A binder at this site must fit a surface of mixed chemistry, where helices carrying amide and acidic side chains adjoin strands with nonpolar and aromatic groups and a proline-containing loop. Covering the nonpolar parts can be favorable, but polar groups buried along the way need new partners to replace the water they lose. The target is an antibiotic biosynthesis monooxygenase from Micromonosporaceae, and the binder is a nanobody. All structures and binding effects described here are computed predictions, not laboratory observations.

Target sequence: MAFIQIIEYQTDQPDAVQALADQMRSESEASGTAPRFTTLVRGKDRDKANSYVTIVEFPTYADAEASNDDPQVQAFAAAMQNLATAPPRFLNLDVIDRYPA

Starting nanobody sequence: QVQLVESGGGLVQAGGSLRLSCAASGLTFSRYTVGWFRQAPGKEREFVAAINSFFWTYYADSVKGRFTISRDNSKNTQYLQMNSLKPEDTAVYYCAADDSDNLLDTDEYRYWGQGTQVTVSS

Predicted complex (target, then binder):
Amino acid sequence: MAFIQIIEYQTDQPDAVQALADQMRSESEASGTAPRFTTLVRGKDRDKANSYVTIVEFPTYADAEASNDDPQVQAFAAAMQNLATAPPRFLNLDVIDRYPA
Amino acid sequence: QVQLVESGGGLVQAGGSLRLSCAASGLTFSRYTVGWFRQAPGKEREFVAAINSFFWTYYADSVKGRFTISRDNSKNTQYLQMNSLKPEDTAVYYCAADDSDNLLDTDEYRYWGQGTQVTVSS
């Protein structure tokens, strides 16, 4: 069963967050290692100042758990703690329907 | 049955260090947010630190830079490293766990340990 995590966070340093995201992507591409997720989308909330959302989909919940053991993912989480202005909110979803398939 | 068991408490001089451990049985910590709370005599229980299942960490302002929470999912155990201890850190420290990845208030944690005493002498 596919699994989606939604992470809602606030930052007044969005360029620093983007640099972290770019660094992770660059390191993944350089190593030739496929990411554990199937989709990752980052958006800015149009209605709330300094508010952003990451939406990430994994093939299974187990893939998300394994991702948490990756040192790069842990380093990203640690760095984000210095950039977020409030605790993030997490939504953990089992995918029950998708369109298009 | 779920049990959370704290250890590593004791008496230490100001400026010293202690490491608290919390071992779980009856649940798998890797799927839980785990945290530490403390209660001094005559005071309300207060948040100290938490780490969620995705390794996001949270600290009370009073302990930032001095305390570090971590987890070892292979040992079903979480730790609180306490450095530069002060007399105001004297309290009973409680391990707590909940299956939410969000930061929770004290009364929202589902599972609690029995507590371990930390005493910091001046």

Residues are numbered sequentially along each chain, without an antibody numbering scheme, and every replacement is made in the binder. At the start, the binder's CDR2 loop lies against target helices and strands, CDR3 meets the target from Pro87 to Asn92, and Arg31 of CDR1 forms a salt bridge with target Glu65.

The model predicts that lysine in place of Asn102, in CDR3, weakens the interface. The asparagine rests against target Arg89 and hydrogen-bonds to the backbone of target Phe90, whereas lysine only grazes them. Losing that bond and bringing a positive charge near an arginine probably both cost something.

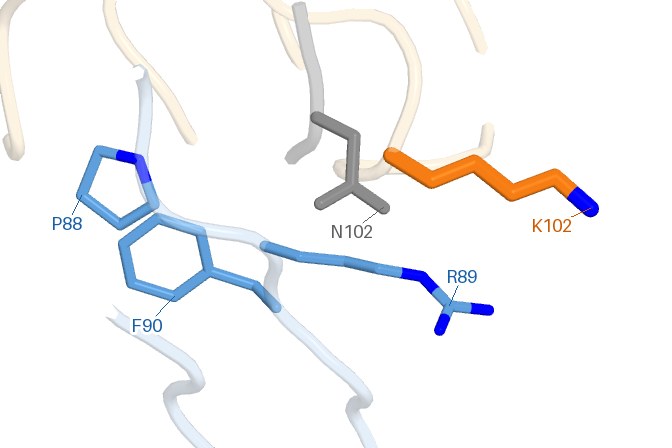
Lysine in place of Asn102 near target Pro88, Arg89 and Phe90, with the old side chain gray, the new one orange and target residues blue. The close-ups each come from a single predicted structure, whose polar contacts are dashed; the text counts only contacts that most of the models share.

Relative to the starting design, valine in place of Trp56 is predicted to disfavor complex formation. This CDR2 tryptophan spans target Ala77, Met80, Gln81, Pro88 and Phe90, a largely nonpolar patch that valine is presumably too small to cover. The variant cannot be placed reliably on the target, so its contacts are unknown.

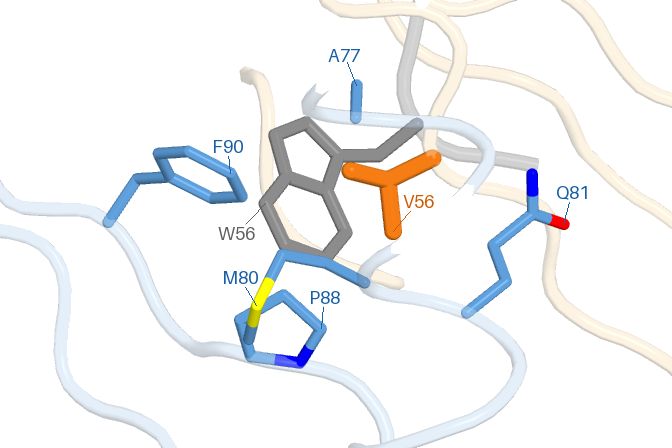
Valine in place of Trp56, with target Ala77, Met80, Gln81, Pro88 and Phe90.

Arginine in place of Tyr58, together with asparagine in place of Asp101, is expected to weaken binding. In the starting design, Tyr58 of CDR2 touches target Pro87, while Asp101 of CDR3 lies against target Phe90 and hydrogen-bonds to target Asn92. The modelled arrangement is again uncertain, and neither replacement can be singled out.

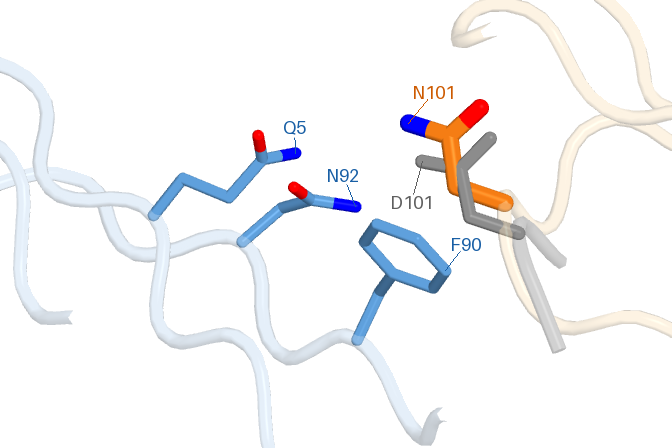
Asparagine in place of Asp101, with target Gln5, Phe90 and Asn92.

In the model, a variant with tryptophan in place of Ser53, tyrosine in place of Phe54, leucine in place of Tyr58 and tyrosine in place of Leu103 has a weaker interface. Trp53 reaches target Phe3, Tyr61 and their neighbors, and Tyr54 hydrogen-bonds to target Asn92. However, positions 58 and 103 both leave target Pro87, and binder Asn102 loses its bond to the target backbone. These losses may outweigh the added aromatic surface.

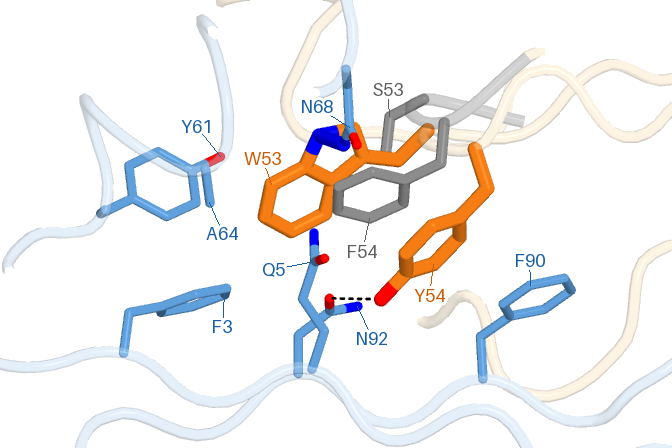
Tyrosine in place of Phe54 and tryptophan in place of Ser53, with target residues including Phe3, Gln5, Tyr61, Asn68 and Asn92.

Against the starting design, serine in place of Thr57 in CDR2 seems to favor the modelled complex. Serine keeps a hydrogen bond to target Gln81, although the one from the binder backbone disappears. Binder Trp56 gains target Ile7 and Phe76, and binder Phe54 gains target Ala64, suggesting that the loop settles more closely. This variant becomes the best design so far.

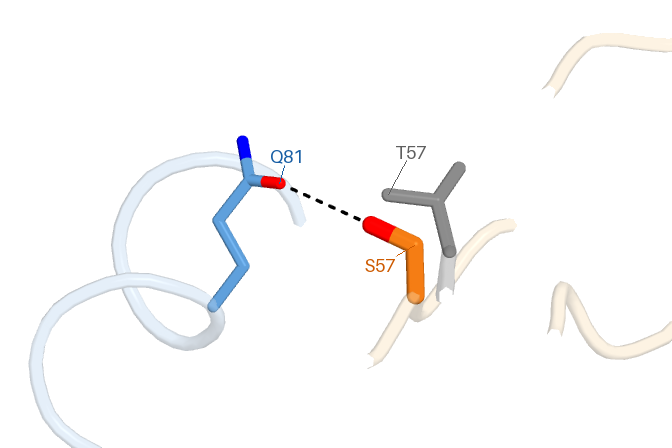
Serine in place of Thr57, with target Gln81.

The expectation is that glycine in place of Phe55 weakens binding greatly. The CDR2 phenylalanine leans on target Asn68, while glycine only skims target Ala77 and Ala78. In this setting, apparently, nothing makes up for the missing ring.

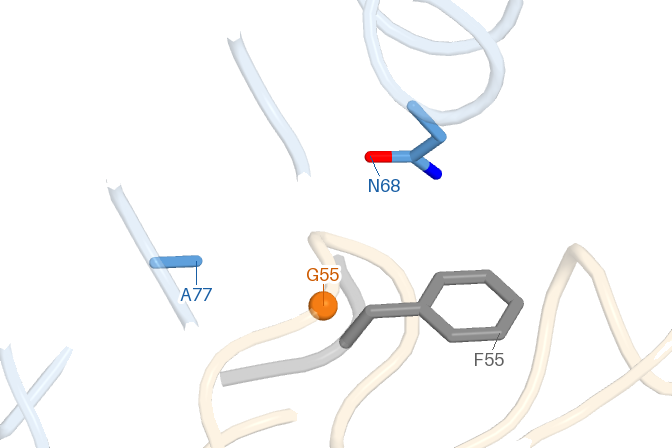
Glycine in place of Phe55, with target Asn68 and Ala77.

The model indicates that lysine in place of Phe54, glycine in place of Phe55, asparagine in place of Tyr58 and arginine in place of Asp99 together strengthen the interface. The nanobody shifts on the target. Phe54 offered only nonpolar contact, but Lys54 hydrogen-bonds to target Gln5 and Asn68 and, through its backbone, to Gln74, while touching Ile7, Val73 and Phe90. In CDR3, where Asp99 had no stable partner, Arg99 forms a salt bridge with target Glu65 and a hydrogen bond to Tyr61. Binder Arg31 now pairs with target Asp69. Asn58 retains only Pro87 of the target loop, and Gly55 still touches little.

All four replacements are carried forward, and none can take the credit alone. Since glycine by itself fared so poorly, its effect evidently depends on the accompanying changes.

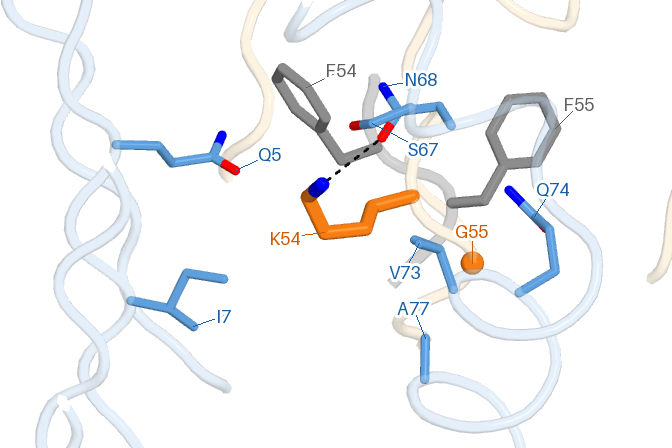
Lysine in place of Phe54 and glycine in place of Phe55, with target residues including Gln5, Ile7, Asn68, Val73 and Gln74.

Relative to the best design so far, glutamine in place of Arg31 with asparagine in place of Ser53 is predicted to disfavor the complex strongly. Gln31 loses the salt bridge to target Asp69 and scarcely reaches Glu65. Asn53 keeps the backbone bond to target Gln74 but lacks serine's hydrogen bond to Asn68. Either polar loss could contribute.

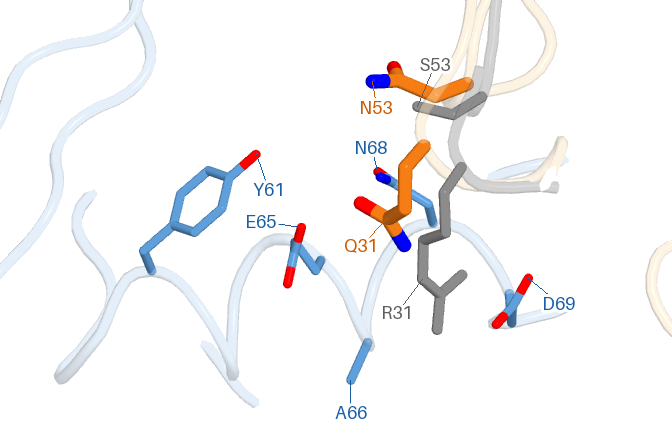
Asparagine in place of Ser53 and glutamine in place of Arg31, with target residues including Tyr61, Glu65, Asn68 and Asp69.

Phenylalanine in place of Tyr59, in CDR2, is expected to strengthen binding. Both rings lie against target Gln81, and the only gain is a contact between binder Lys54 and target Asn68. The hydroxyl appears dispensable, but the contacts do not explain why removing it helps. Phe59 is retained.

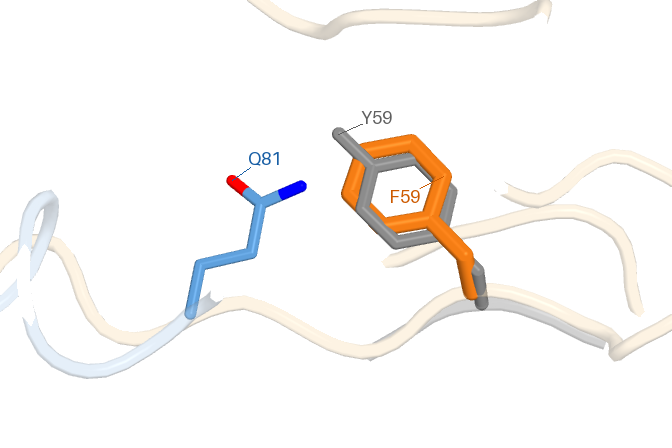
Phenylalanine in place of Tyr59, with target Gln81.

According to the model, threonine in place of Ser57 leaves the interface about as strong as before. Either hydroxyl can bond to target Gln81, although binder Lys54 loses some contact with target Asn68. Serine's earlier advantage thus seems to depend on its surroundings. Ser57 stays.

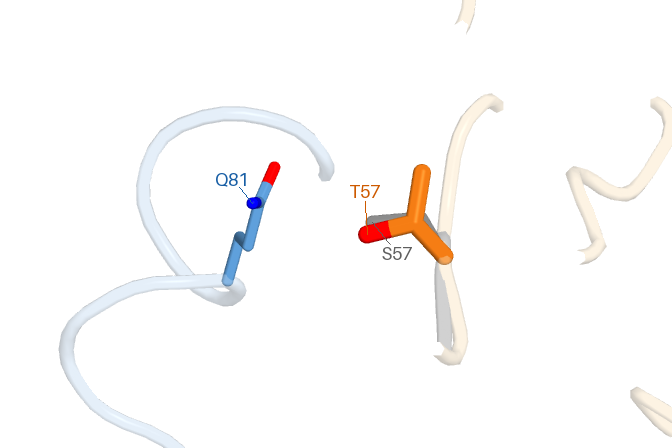
Threonine in place of Ser57, with target Gln81.

Compared with the best design so far, asparagine in place of Lys54 with tryptophan in place of Asn58 appears to favor the predicted complex. Asn54 preserves the hydrogen bonds to target Gln5, Asn68 and Gln74, though it no longer reaches Ile7 or Val73. Trp58 extends the contact at target Pro87 along Ala84, Thr85 and Ala86, and binder Leu104 also meets Pro87. A compact amide may suit the polar site while the indole covers the loop, but their effects are not separated. Both are carried forward.

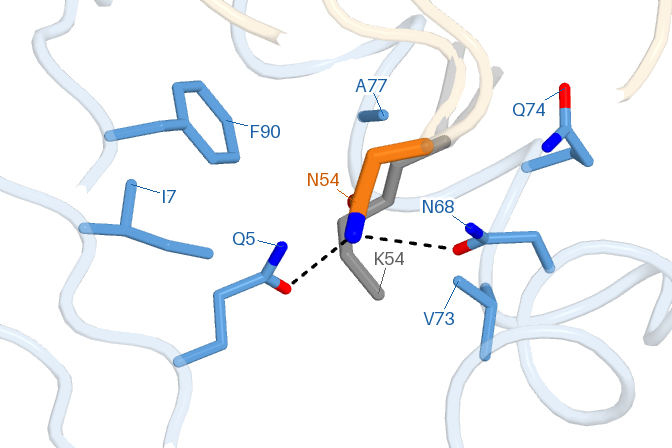
Asparagine in place of Lys54, with target residues including Gln5, Asn68, Gln74 and Phe90.

The prediction is that tyrosine in place of Trp58 with aspartate in place of Asn102 weakens binding. Tyr58 gives up target Ala84 and Thr85 while gaining Pro88. Asp102 keeps the bond to the backbone of target Phe90 and adds a salt bridge with Arg89, but no longer rests against Phe90. The new charge pair, which must compete with water, may not repay the lost coverage.

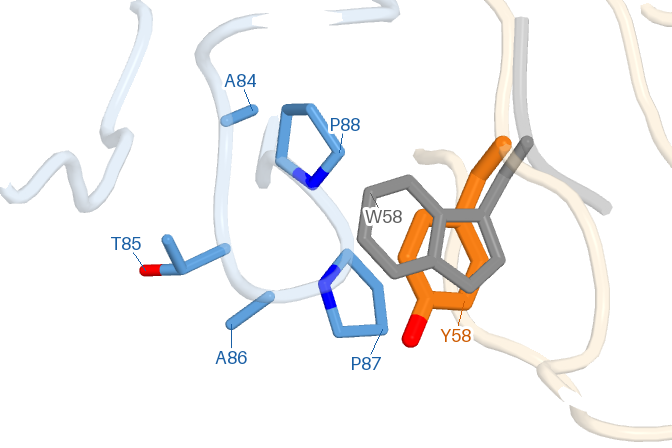
Tyrosine in place of Trp58, with the target loop from Ala84 to Pro88.

The model finds a much weaker interface with asparagine in place of Arg31, aspartate in place of Gly55, isoleucine in place of Arg99 and valine in place of Leu104. The salt bridges to target Asp69 and Glu65 both vanish. Asp55 hydrogen-bonds to target Gln74, but the backbones of binder Ser53 and Asn54 lose their bonds to it. Val104 still touches target Pro87, and binder Glu108 pairs with target Arg89. Removing both arginines from an acidic surface is a plausible cause, though not an isolated one.

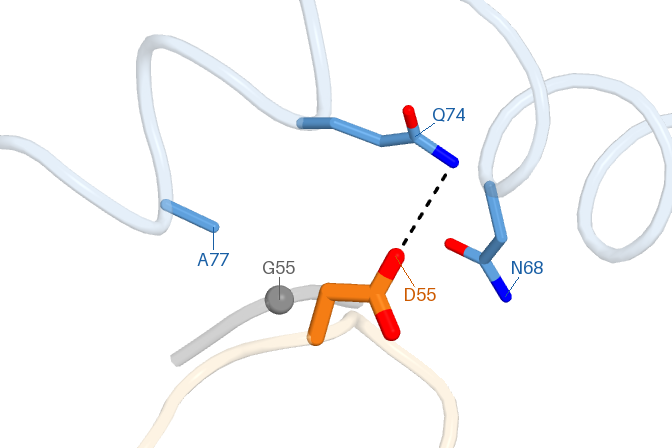
Aspartate in place of Gly55, with target Asn68, Gln74 and Ala77.

Relative to the best design so far, tyrosine in place of Asn102 is predicted to disfavor complex formation strongly. Asparagine touches target Phe90 and bonds to its backbone, whereas tyrosine finds no lasting contact. As with lysine, a larger side chain seems unable to make this short-range bond.

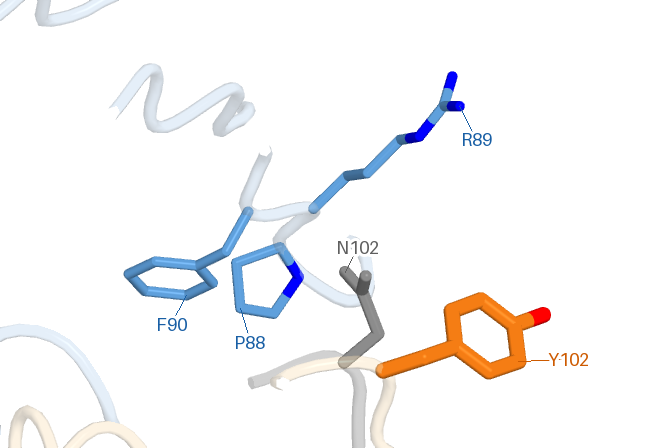
Tyrosine in place of Asn102, with target Pro88, Arg89 and Phe90.

Aspartate in place of Asn52, tryptophan in place of Ser53, tryptophan in place of Phe59 and isoleucine in place of Leu104 are together expected to weaken binding greatly. Trp59 and Ile104 keep their predecessors' partners. Asp52 brings a charge against target Phe90, and Trp53 touches target Asn68 without serine's hydrogen bonds. The links from binder Arg31, Asn54 and Asp101 to target Asp69, Gln74 and Asn92, respectively, also break, suggesting that bulk or charge in CDR2 disturbs the wider polar network.

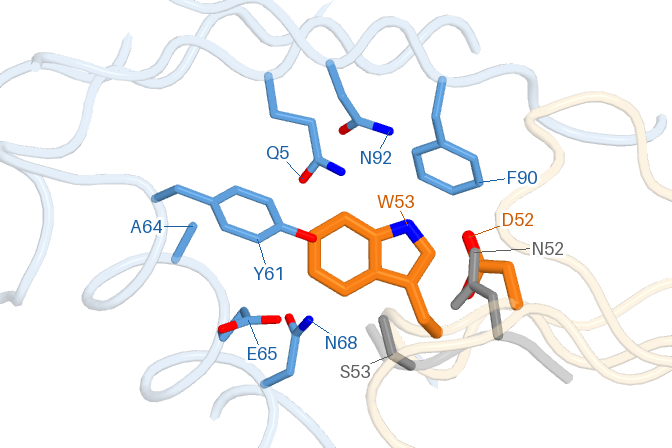
Tryptophan in place of Ser53 and aspartate in place of Asn52, with target residues including Tyr61, Glu65, Asn68 and Phe90.

In the model, isoleucine in place of Asn52, in CDR2, weakens the interface markedly. Asparagine only brushes target Phe90, and isoleucine meets it more fully. Yet binder Asn54 and Asn102 both lose contact with Phe90, including the backbone hydrogen bond from Asn102. The branched side chain may be displacing more useful neighbors.

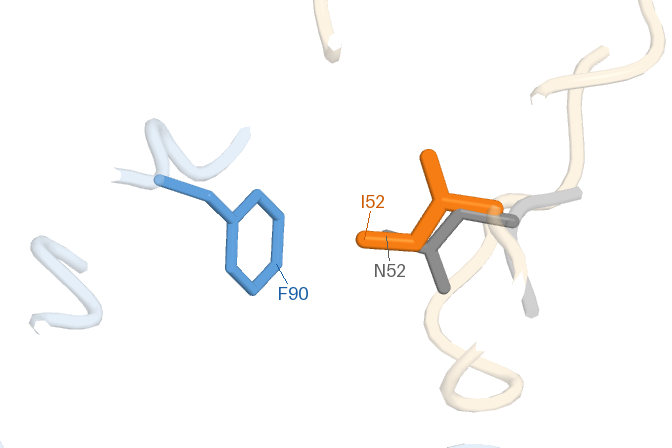
Isoleucine in place of Asn52, with target Phe90.

Against the best design so far, tryptophan in place of Gly55 seems to disfavor the modelled complex. Where glycine makes little contact, the indole lies against target Asn68 and Gln74 and bonds to the Asn68 backbone. However, binder Arg31 leaves target Glu65 and Asp69, and binder Ser53 trades its backbone bond to target Gln74 for one to Asn68. The ring probably disturbs the shifted arrangement.

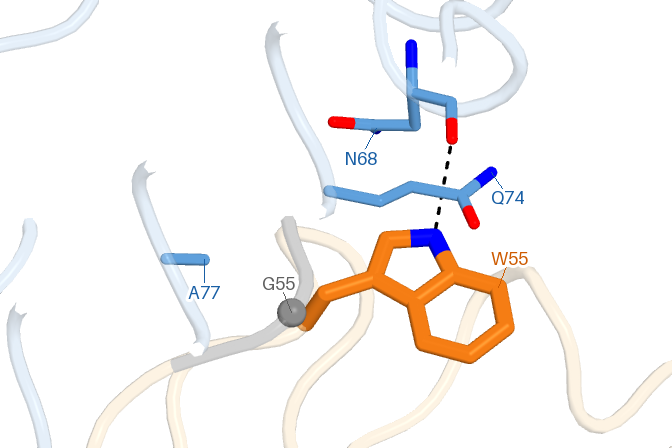
Tryptophan in place of Gly55, with target Asn68, Gln74 and Ala77.

The best design overall carries Asn54, Gly55, Ser57, Trp58, Phe59 and Arg99. It is predicted to bind far better than the starting nanobody, with a confidently modelled interface.

Final nanobody sequence: QVQLVESGGGLVQAGGSLRLSCAASGLTFSRYTVGWFRQAPGKEREFVAAINSNGWSWFADSVKGRFTISRDNSKNTQYLQMNSLKPEDTAVYYCAADRSDNLLDTDEYRYWGQGTQVTVSS

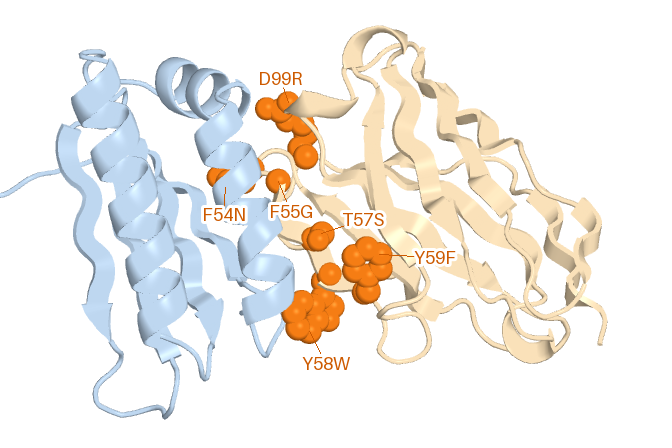
The final complex, with the target pale blue, the binder pale orange and side chains that differ from the start shown as orange spheres.

For this target, the predictions favor a large aromatic at binder position 56, over target Ile7, Tyr9, Ala77, Met80, Pro88 and Phe90. The best design adds tryptophan at 58 along the target loop from Ala84 to Pro87, with phenylalanine at 59 and a small hydroxyl side chain at 57 against target Gln81. Arginines at binder positions 31 and 99 complement target Asp69 and Glu65, although neither was changed alone. Compact polar residues supply hydrogen bonds: binder Ser53 and Asn54 to the target's Gln5, Asn68 and Gln74 region, Asp101 to target Gln5 and Asn92, and Asn102 to the backbone of target Phe90.

The predictions argue against shrinking binder position 56, enlarging 102 or placing isoleucine at 52, and variants with larger residues at 53 all fare worse. Position 55 depends on context, preferring phenylalanine to glycine in the original arrangement and glycine to tryptophan in the shifted one. Added contact is generally disfavored when it costs existing salt bridges or backbone hydrogen bonds.